# Designing a minibinder for an Actinomycetaceae GNAT family acetyltransferase

Target sequence: MAIKIVNEASKVVVDGMNRLLPQLSSSATSMSEEDVARFLEQPSTTLFVYTPDDDPDNILGMLTLVVFEIPTGIRAWVEDVVVAEETRGQGAGRQLVDASVEYAHKIGAKTVDLTSRPTREAANRLYRRTGFEQRETNVYRYNC

Starting binder: EEEFLNAEEAAEKFRRLARAKGYSEKRIEDTIFDYANYLQSGKYDAILKEDKNGLYFELRKKQ

In silico complex, binder last:
């Protein structure tokens, strides 16, 4: 199994993302190749994918890392982590998270943040084991 | 009869059986993480199985 950064849209990438997106949201609609290209062109986003070594076109997991610089430094956020059933629970999610944190450190981010619902006990256990700390802060949402 | 497990039951049963088979705690929690979205979605029934490659969940989408 290998973790790769995706730099350009392709049929392989579009098809792989579209297989995984419904697991993130039941209301997700398919992305066109143009949609994926626009997503990947953003300087702030990095898409990590998880693939078998013997079938590198078979995207079995993905993670989006959002990296941005503000006056107080470079910040990074983990978003949209999803792993396909076909991985059989072999640690794809942890590998994606570890790769994203390593990348964020390499490019100079001081922290990597994420949000996770309190009820997601398994995810929260893994985040703590990999080095994330729960912060005492509020997350507010404005619905437009 | 085959027992369908809710998310908490599925994770705990996996932990118990995997520990008995000598899985490390890291491997156990890595595995549960990968299944967590499926187990907590309410859209799937989970059945814990084993084959030559080890313990896994078979997921059946609810009708």
């Amino acid at each position: 199994m290998a973790i790769k950064i995706v730099n350009e849209a392709s049929k392989v990438v579009v098809d792989g993302m579209n297989r995984l997106l419904p697991q993130l949201s039941s209301s997700a609609t398919s992305m066109s190749e143009e949609d994926v290209a626009r997503f990947l062109e953003q300087p702030s986003t990095t898409l990590f994918v998880y693939t078998p070594d013997d079938d590198p076109d078979n995207i079995l997991g993905m993670l989006t890392l959002v990296v941005f610089e503000i006056p107080t430094g470079i910040r990074a956020w983990v978003e949209d982590v999803v792993v396909a059933e076909e991985t059989r629970g072999q640690g794809a999610g942890r590998q994606l998270v570890d790769a994203s944190v390593e990348y964020a450190h390499k490019i100079g981010a001081k922290t990597v943040d994420l949000t996770s619902r309190p009820t997601r006990e398994a995810a929260n256990r893994l985040y703590r084991r990999t080095g994330f700390e729960q912060r005492e802060t509020n997350v507010y949402r404005y619905n437009c | 009869e085959e027992e369908f497990l809710n998310a908490e039951e599925a994770a705990e049963k996996f932990r118990r059986l995997a520990r008995a088979k000598g899985y490390s705690e890291k491997r156990i929690e890595d595995t549960i993480f990968d299944y967590a979205n499926y187990l907590q979605s309410g859209k799937y029934d989970a059945i814990l199985k084993e084959d030559k490659n080890g313990l896994y969940f078979e997921l059946r989408k609810k009708q």

Every structure here, and every gain, loss or lack of change, is computed rather than measured.

## The target's loops and Arg94

Trial 1. Binder Lys43 only grazes the target's Ser26. What does mutating lysine 43 to methionine do?

Prediction: The mutation is computed to be harmless. Met43 rests against Ser26, to no clear advantage. The parent sequence, meaning the best design so far, stays the same.

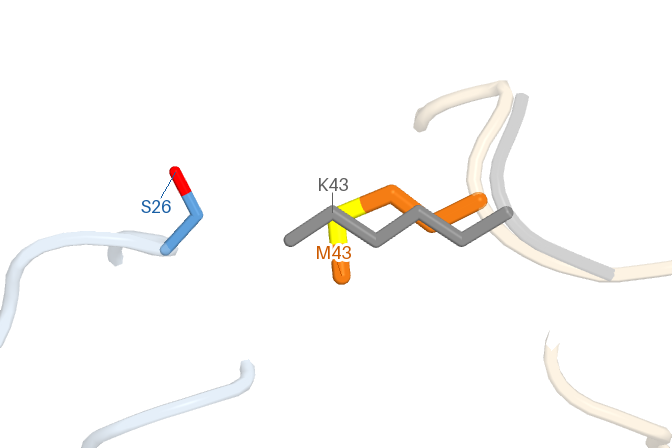
Lysine 43 to methionine, with the old side chain in gray, the new in orange and target Ser26 in blue. These views use one predicted model apiece and draw its polar contacts as dashes; the text counts only contacts that most of the models share.

Trial 2. Asp30, on the binder's second helix, forms a salt bridge with target Arg94. How does aspartate 30 to leucine fare?

Prediction: It is expected to hurt, and no reliable complex emerges. Leucine is similar in size but uncharged, so the missing ion pair is the likely cause.

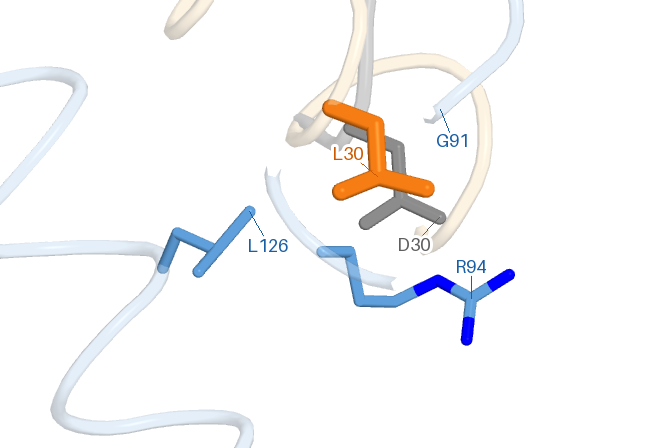
Aspartate 30 to leucine, overlaid on the parent complex near target Gly91, Arg94 and Leu126.

Trial 3. Binder Glu29 brushes target Arg125, Leu126 and Arg129, while binder Tyr35 lies against target Arg88 and Gly89. What about glutamate 29 to alanine with tyrosine 35 to arginine?

Prediction: The pair is predicted to be harmful, leaving the binder's placement uncertain. Arg88 might repel the new arginine, but either mutation could be responsible.

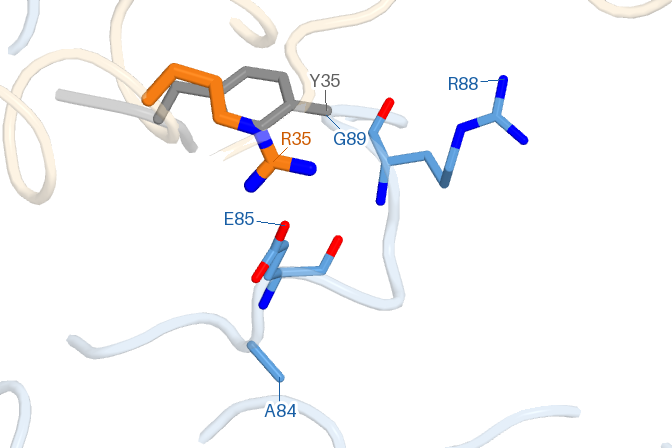
Tyrosine 35 to arginine, overlaid on the parent complex near target Glu85, Arg88 and Gly89.

Trial 4. Leu59, on the binder's second strand, touches target Glu85. What follows from leucine 59 to arginine?

Prediction: The variant is less likely to bind, by the model, and has no well-defined fit. Despite the nearby negative charge, this spot may prefer a compact nonpolar side chain.

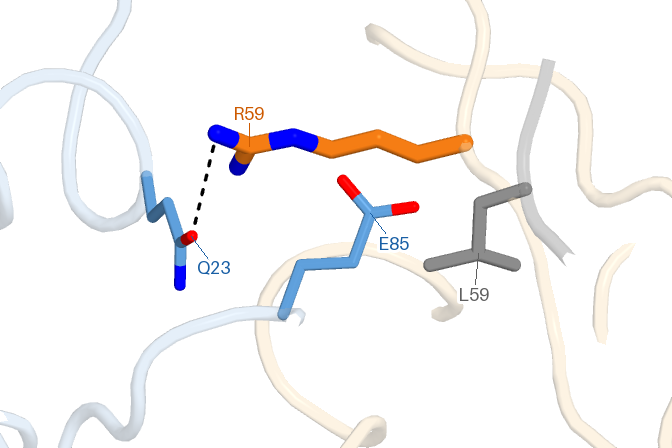
Leucine 59 to arginine, with target Gln23 and Glu85.

Trial 5. Lys26, on the binder's second helix, makes no lasting contact with the target. Does lysine 26 to glutamate matter?

Prediction: It is predicted to boost binding and joins the parent sequence. Glu26 forms a salt bridge with target Arg94, and the backbone of binder Leu59 gains a hydrogen bond to target Glu85. The reversed charge probably suits this arginine-rich surface.

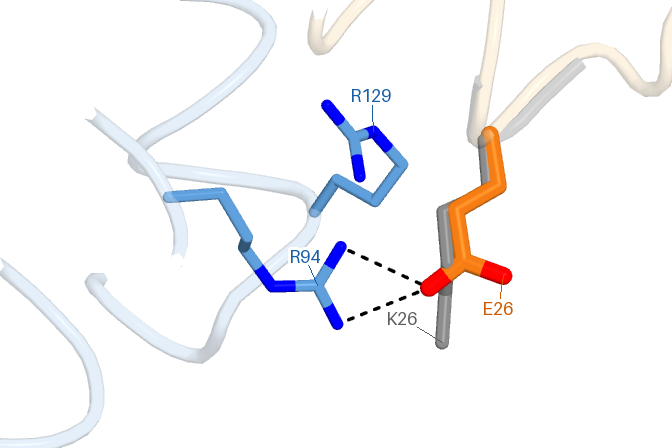
Lysine 26 to glutamate, with target Arg94 and Arg129.

## The middle of the binder's second helix

Trial 6. Binder Asp34 nestles against the target's glycine-rich loop, hydrogen bonding to the backbone of Gly91, Ala92 and Gly93. What is the effect of aspartate 34 to asparagine?

Prediction: It is computed to be highly unfavorable, and the model cannot place the binder reliably. Backbone NH groups at the start of a helix often cradle an anion, a role that neutral asparagine presumably cannot fill.

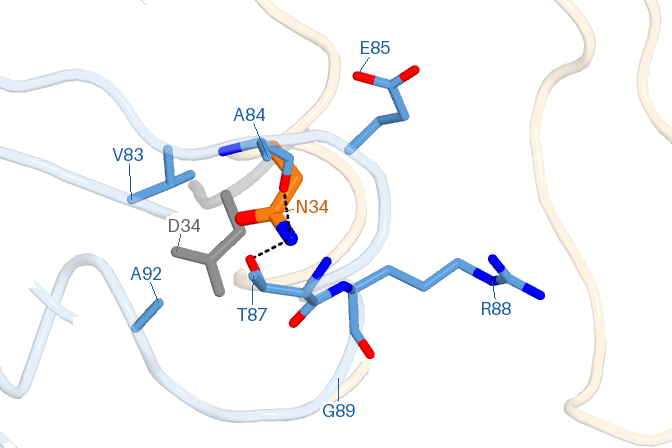
Aspartate 34 to asparagine, with target Val83, Arg88, Gly89 and Ala92.

Trial 7. Binder Tyr38 lies against target Gln23, Ala84 and Glu85, hydrogen bonding to Gln23 and the backbone of Val83 and Glu85. How does tyrosine 38 to arginine compare?

Prediction: It is predicted to diminish binding. Arg38 still touches Gln23 and gains a salt bridge with Glu85, which apparently cannot replace the ring's fit.

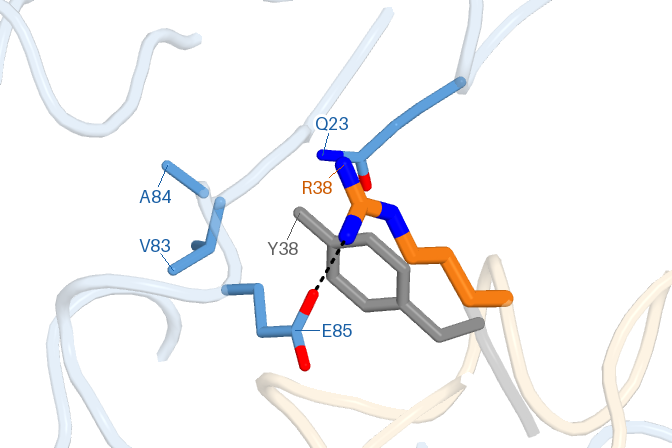
Tyrosine 38 to arginine, with target Gln23, Val83, Ala84 and Glu85.

Trial 8. Binder Phe33 occupies a pocket formed by target Val81, Gly93, Ala123, Leu126 and Tyr127. What happens with phenylalanine 33 to tyrosine?

Prediction: It is expected to make little difference and is not kept. Tyr33 hydrogen bonds to Tyr127 but loses contact with Val81, perhaps an even trade.

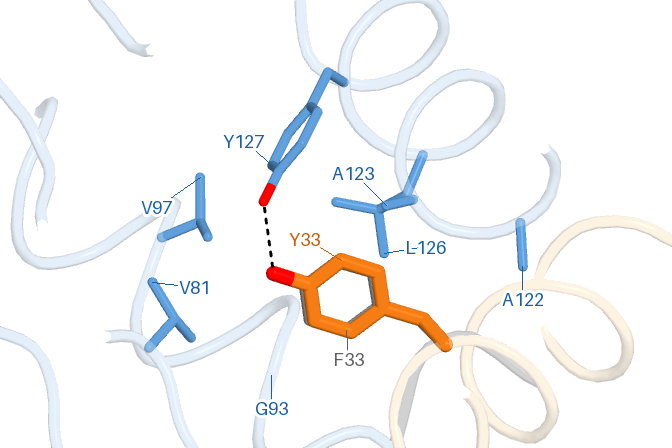
Phenylalanine 33 to tyrosine, with target Val81, Leu126 and Tyr127.

Trial 9. Binder Ala36 just reaches target Ala122. What does aspartate do here, in alanine 36 to aspartate?

Prediction: The mutation is predicted to be helpful and is carried forward. Asp36 forms a salt bridge with target Arg120, the likely source of the gain. Elsewhere, binder Glu29 pairs with target Arg125, though binder Arg19 also nears that positive charge, and binder Glu26 loses its bridge to target Arg94.

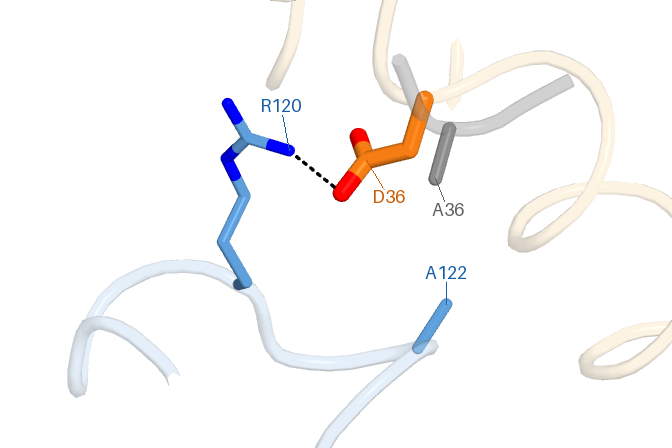
Alanine 36 to aspartate, with target Arg120 and Ala122.

Trial 10. Binder Phe33 still sits in its pocket. How does the target receive phenylalanine 33 to methionine?

Prediction: The swap is computed to be unfavorable. Met33 keeps most pocket contacts but misses target Val81, suggesting that a flexible chain fills the space less well than a ring.

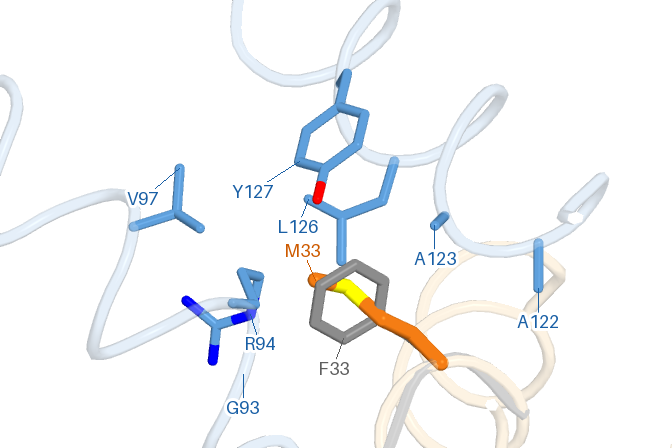
Phenylalanine 33 to methionine, with target Gly93, Ala123, Leu126 and Tyr127.

Trial 11. In the same pocket, what about the binder's phenylalanine 33 to arginine?

Prediction: This is expected to hurt greatly, and no dependable arrangement is found. Burying a charge among largely nonpolar residues is probably costly.

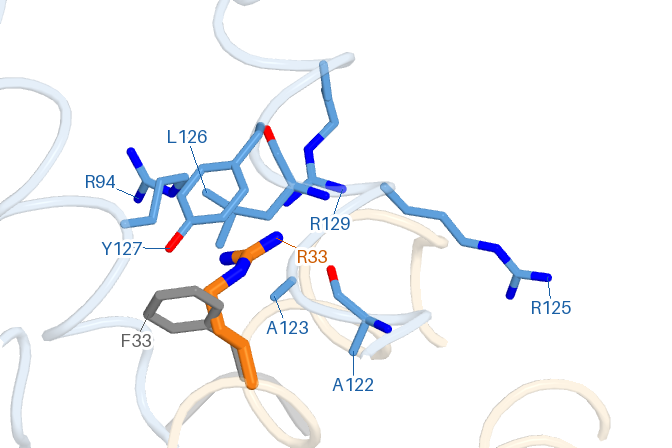
Phenylalanine 33 to arginine, overlaid on the parent complex near target Ala123, Leu126 and Tyr127.

## The pocket and its flanks

Trial 12. Binder Tyr35 covers target Arg88 and Gly89. What comes of tyrosine 35 to histidine?

Prediction: Binding is predicted to diminish. His35 keeps the Arg88 contact and hydrogen bonds to the backbone of target Thr87, but leaves Gly89, while binder Leu59 loses its hydrogen bond to target Glu85. The smaller ring may cover this loop less well.

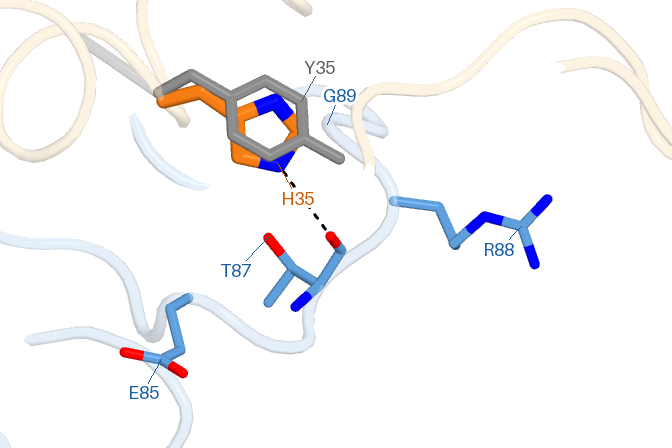
Tyrosine 35 to histidine, with target Glu85, Thr87, Arg88 and Gly89.

Trial 13. Binder Ile32 touches target Ala122, and binder Leu59 meets target Glu85 through packing and a backbone hydrogen bond. What if isoleucine 32 to leucine accompanies leucine 59 to isoleucine?

Prediction: Together they are expected to help, and both enter the parent sequence. Each keeps its contacts, while binder Glu29 shifts its salt bridge from target Arg125 to Arg129. The contacts do not clearly explain the gain, and neither mutation can be credited alone.

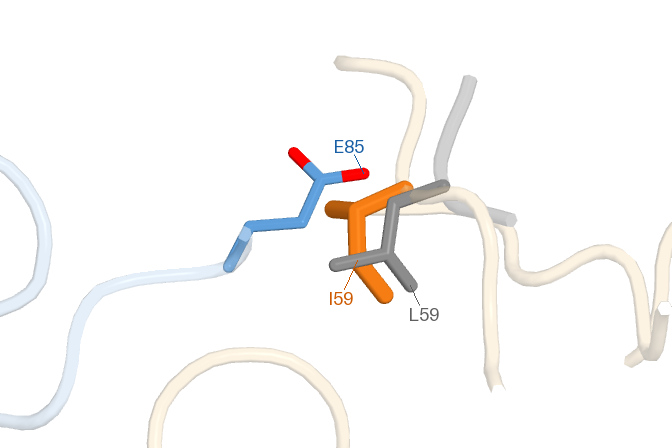
Leucine 59 to isoleucine, with target Glu85.

Trial 14. Binder Asp36 pairs with target Arg120. How does aspartate 36 to glutamine fare?

Prediction: The variant is far less likely to bind, by the model, and its position is unresolved. The lost charge probably matters, and since alanine was tolerated here, glutamine's extra length may too.

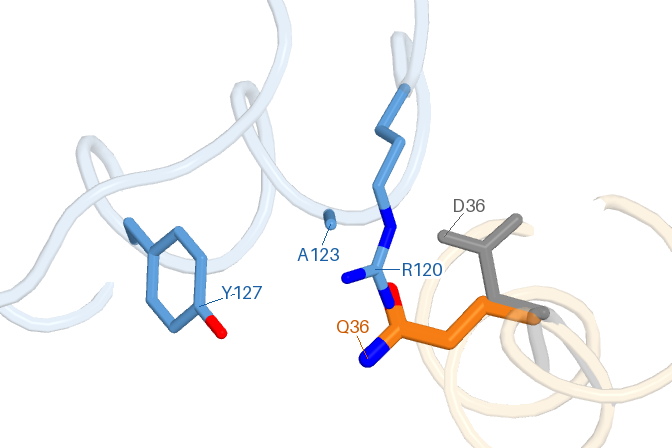
Aspartate 36 to glutamine, overlaid on the parent complex near target Arg120, Ala123 and Tyr127.

Trial 15. Binder Glu26 now forms a salt bridge with target Arg129, and binder Asp30 with both Arg94 and Arg129. What results from glutamate 26 to glutamine plus aspartate 30 to tryptophan?

Prediction: The combination is predicted to be very harmful, with no trustworthy complex. Removing both charges and adding bulk could each contribute.

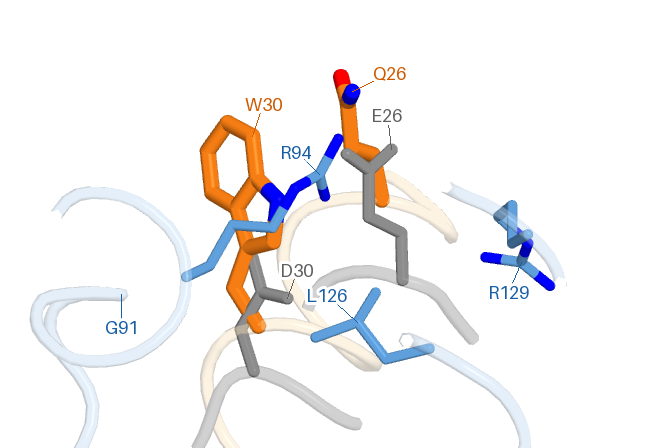
Aspartate 30 to tryptophan and glutamate 26 to glutamine, with target Arg94, Leu126 and Arg129.

Trial 16. Binder Phe33 has the same pocket contacts now that Leu32 is its neighbor. What does phenylalanine 33 to arginine do in this parent sequence?

Prediction: It is again computed to be highly unfavorable, with no convincing placement. The pocket still seems to reject a positive charge.

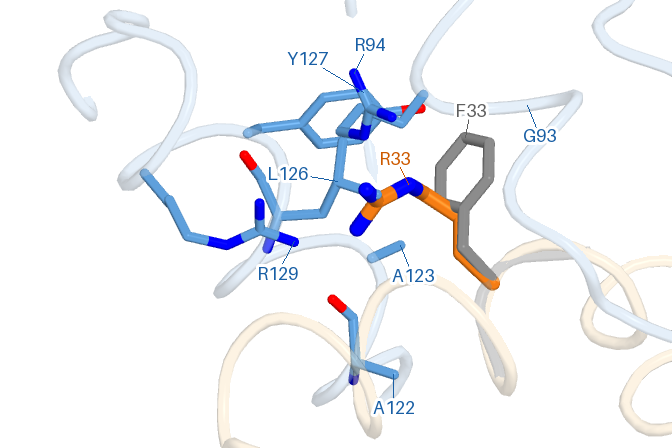
Phenylalanine 33 to arginine, overlaid on the parent complex near target Gly93, Leu126 and Tyr127.

Trial 17. Binder Asp30 links target Arg94 and Arg129. What about aspartate 30 to glutamine alone?

Prediction: It is predicted to diminish binding sharply. The binder docks differently, and Gln30 finds no consistent partner. As with leucine, the result suggests that this position needs its negative charge.

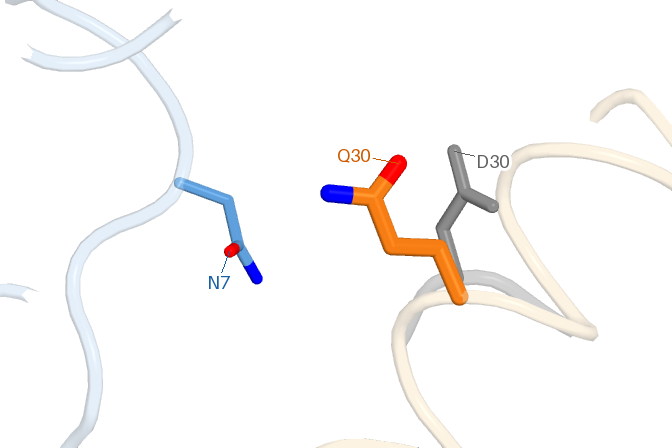
Aspartate 30 to glutamine, with the parent binder overlaid on the new arrangement and target Asn7 shown.

Trial 18. Binder Tyr35 rests on target Arg88 and Gly89, and binder Asp36 pairs with target Arg120. How does tyrosine 35 to arginine combine with aspartate 36 to asparagine?

Prediction: The pair is expected to hurt badly. Arg35 hydrogen bonds to the target backbone at Val83, Ala84, Glu85 and Thr87, while Asn36 touches Arg120 without a salt bridge. The new bonds apparently cannot offset losing the ring, the negative charge or both.

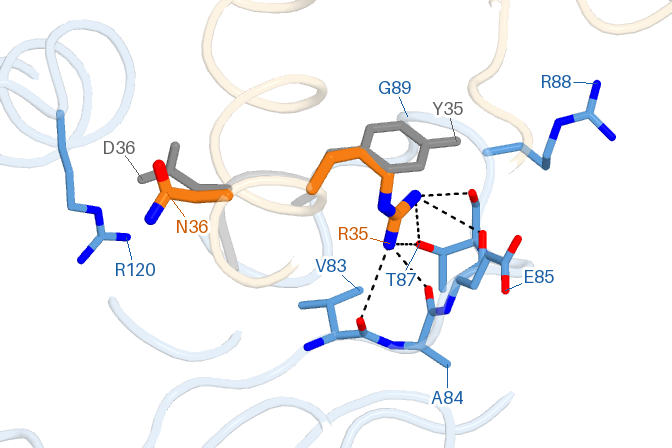
Tyrosine 35 to arginine and aspartate 36 to asparagine, with target Glu85, Thr87, Arg88 and Arg120.

Trial 19. Binder Tyr38 touches target Gln23 and Glu85 and hydrogen bonds to Gln23. What is the effect of tyrosine 38 to phenylalanine?

Prediction: It is predicted to be harmless but is not adopted. Phe38 touches both residues without the hydrogen bond, suggesting that the ring matters more than the hydroxyl.

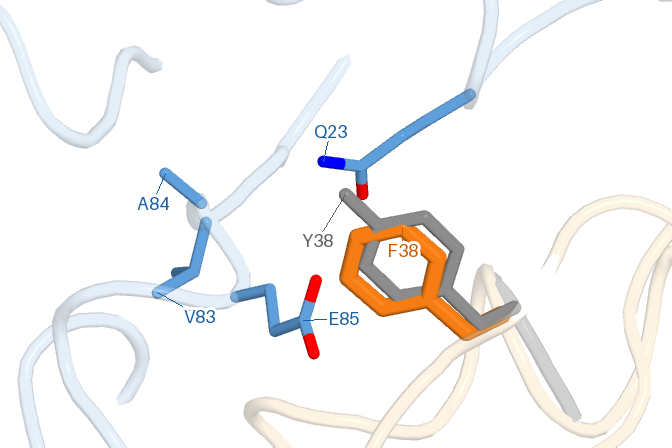
Tyrosine 38 to phenylalanine, with target Gln23, Val83, Ala84 and Glu85.

## What this target wants from a binder

The best design carries lysine 26 to glutamate, isoleucine 32 to leucine, alanine 36 to aspartate and leucine 59 to isoleucine. By the model, it is far more likely to bind than the starting binder, and its interface is predicted with confidence.

Final binder: EEEFLNAEEAAEKFRRLARAKGYSEERIEDTLFDYDNYLQSGKYDAILKEDKNGLYFEIRKKQ

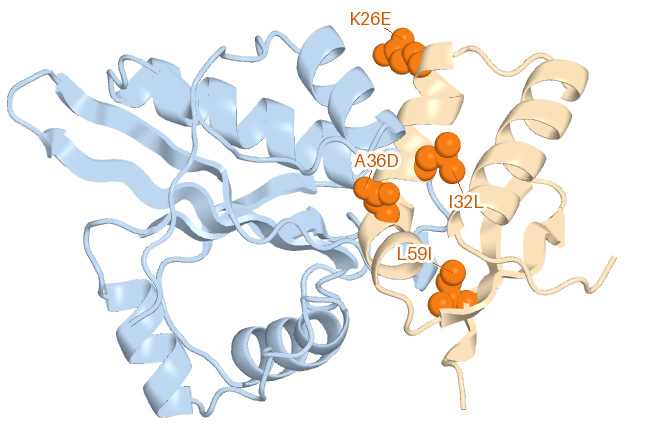
The final complex, with the target in pale blue, the binder in pale orange and the mutated side chains as orange spheres.

The predictions favor a binder helix that presents acids and aromatic rings. Binder Asp34 meets the backbone of target Gly91 to Gly93, binder Asp30 and Glu26 face the target's Arg94 and Arg129 patch, and binder Asp36 pairs with target Arg120.

They also favor phenylalanine or tyrosine at binder position 33, in the pocket by target Leu126 and Tyr127, and at 38, against target Gln23 and Glu85. Tyrosine is preferred at binder position 35, and branched nonpolar residues suit 32 and 59, with leucine and isoleucine respectively the better pairing.

The predictions argue against neutralizing the binder's aspartates, even with similar amides, against methionine at 33 or histidine at 35, and against arginine at 33, 38 or 59. A new polar contact appears most useful when it costs no existing ring or salt bridge at that position.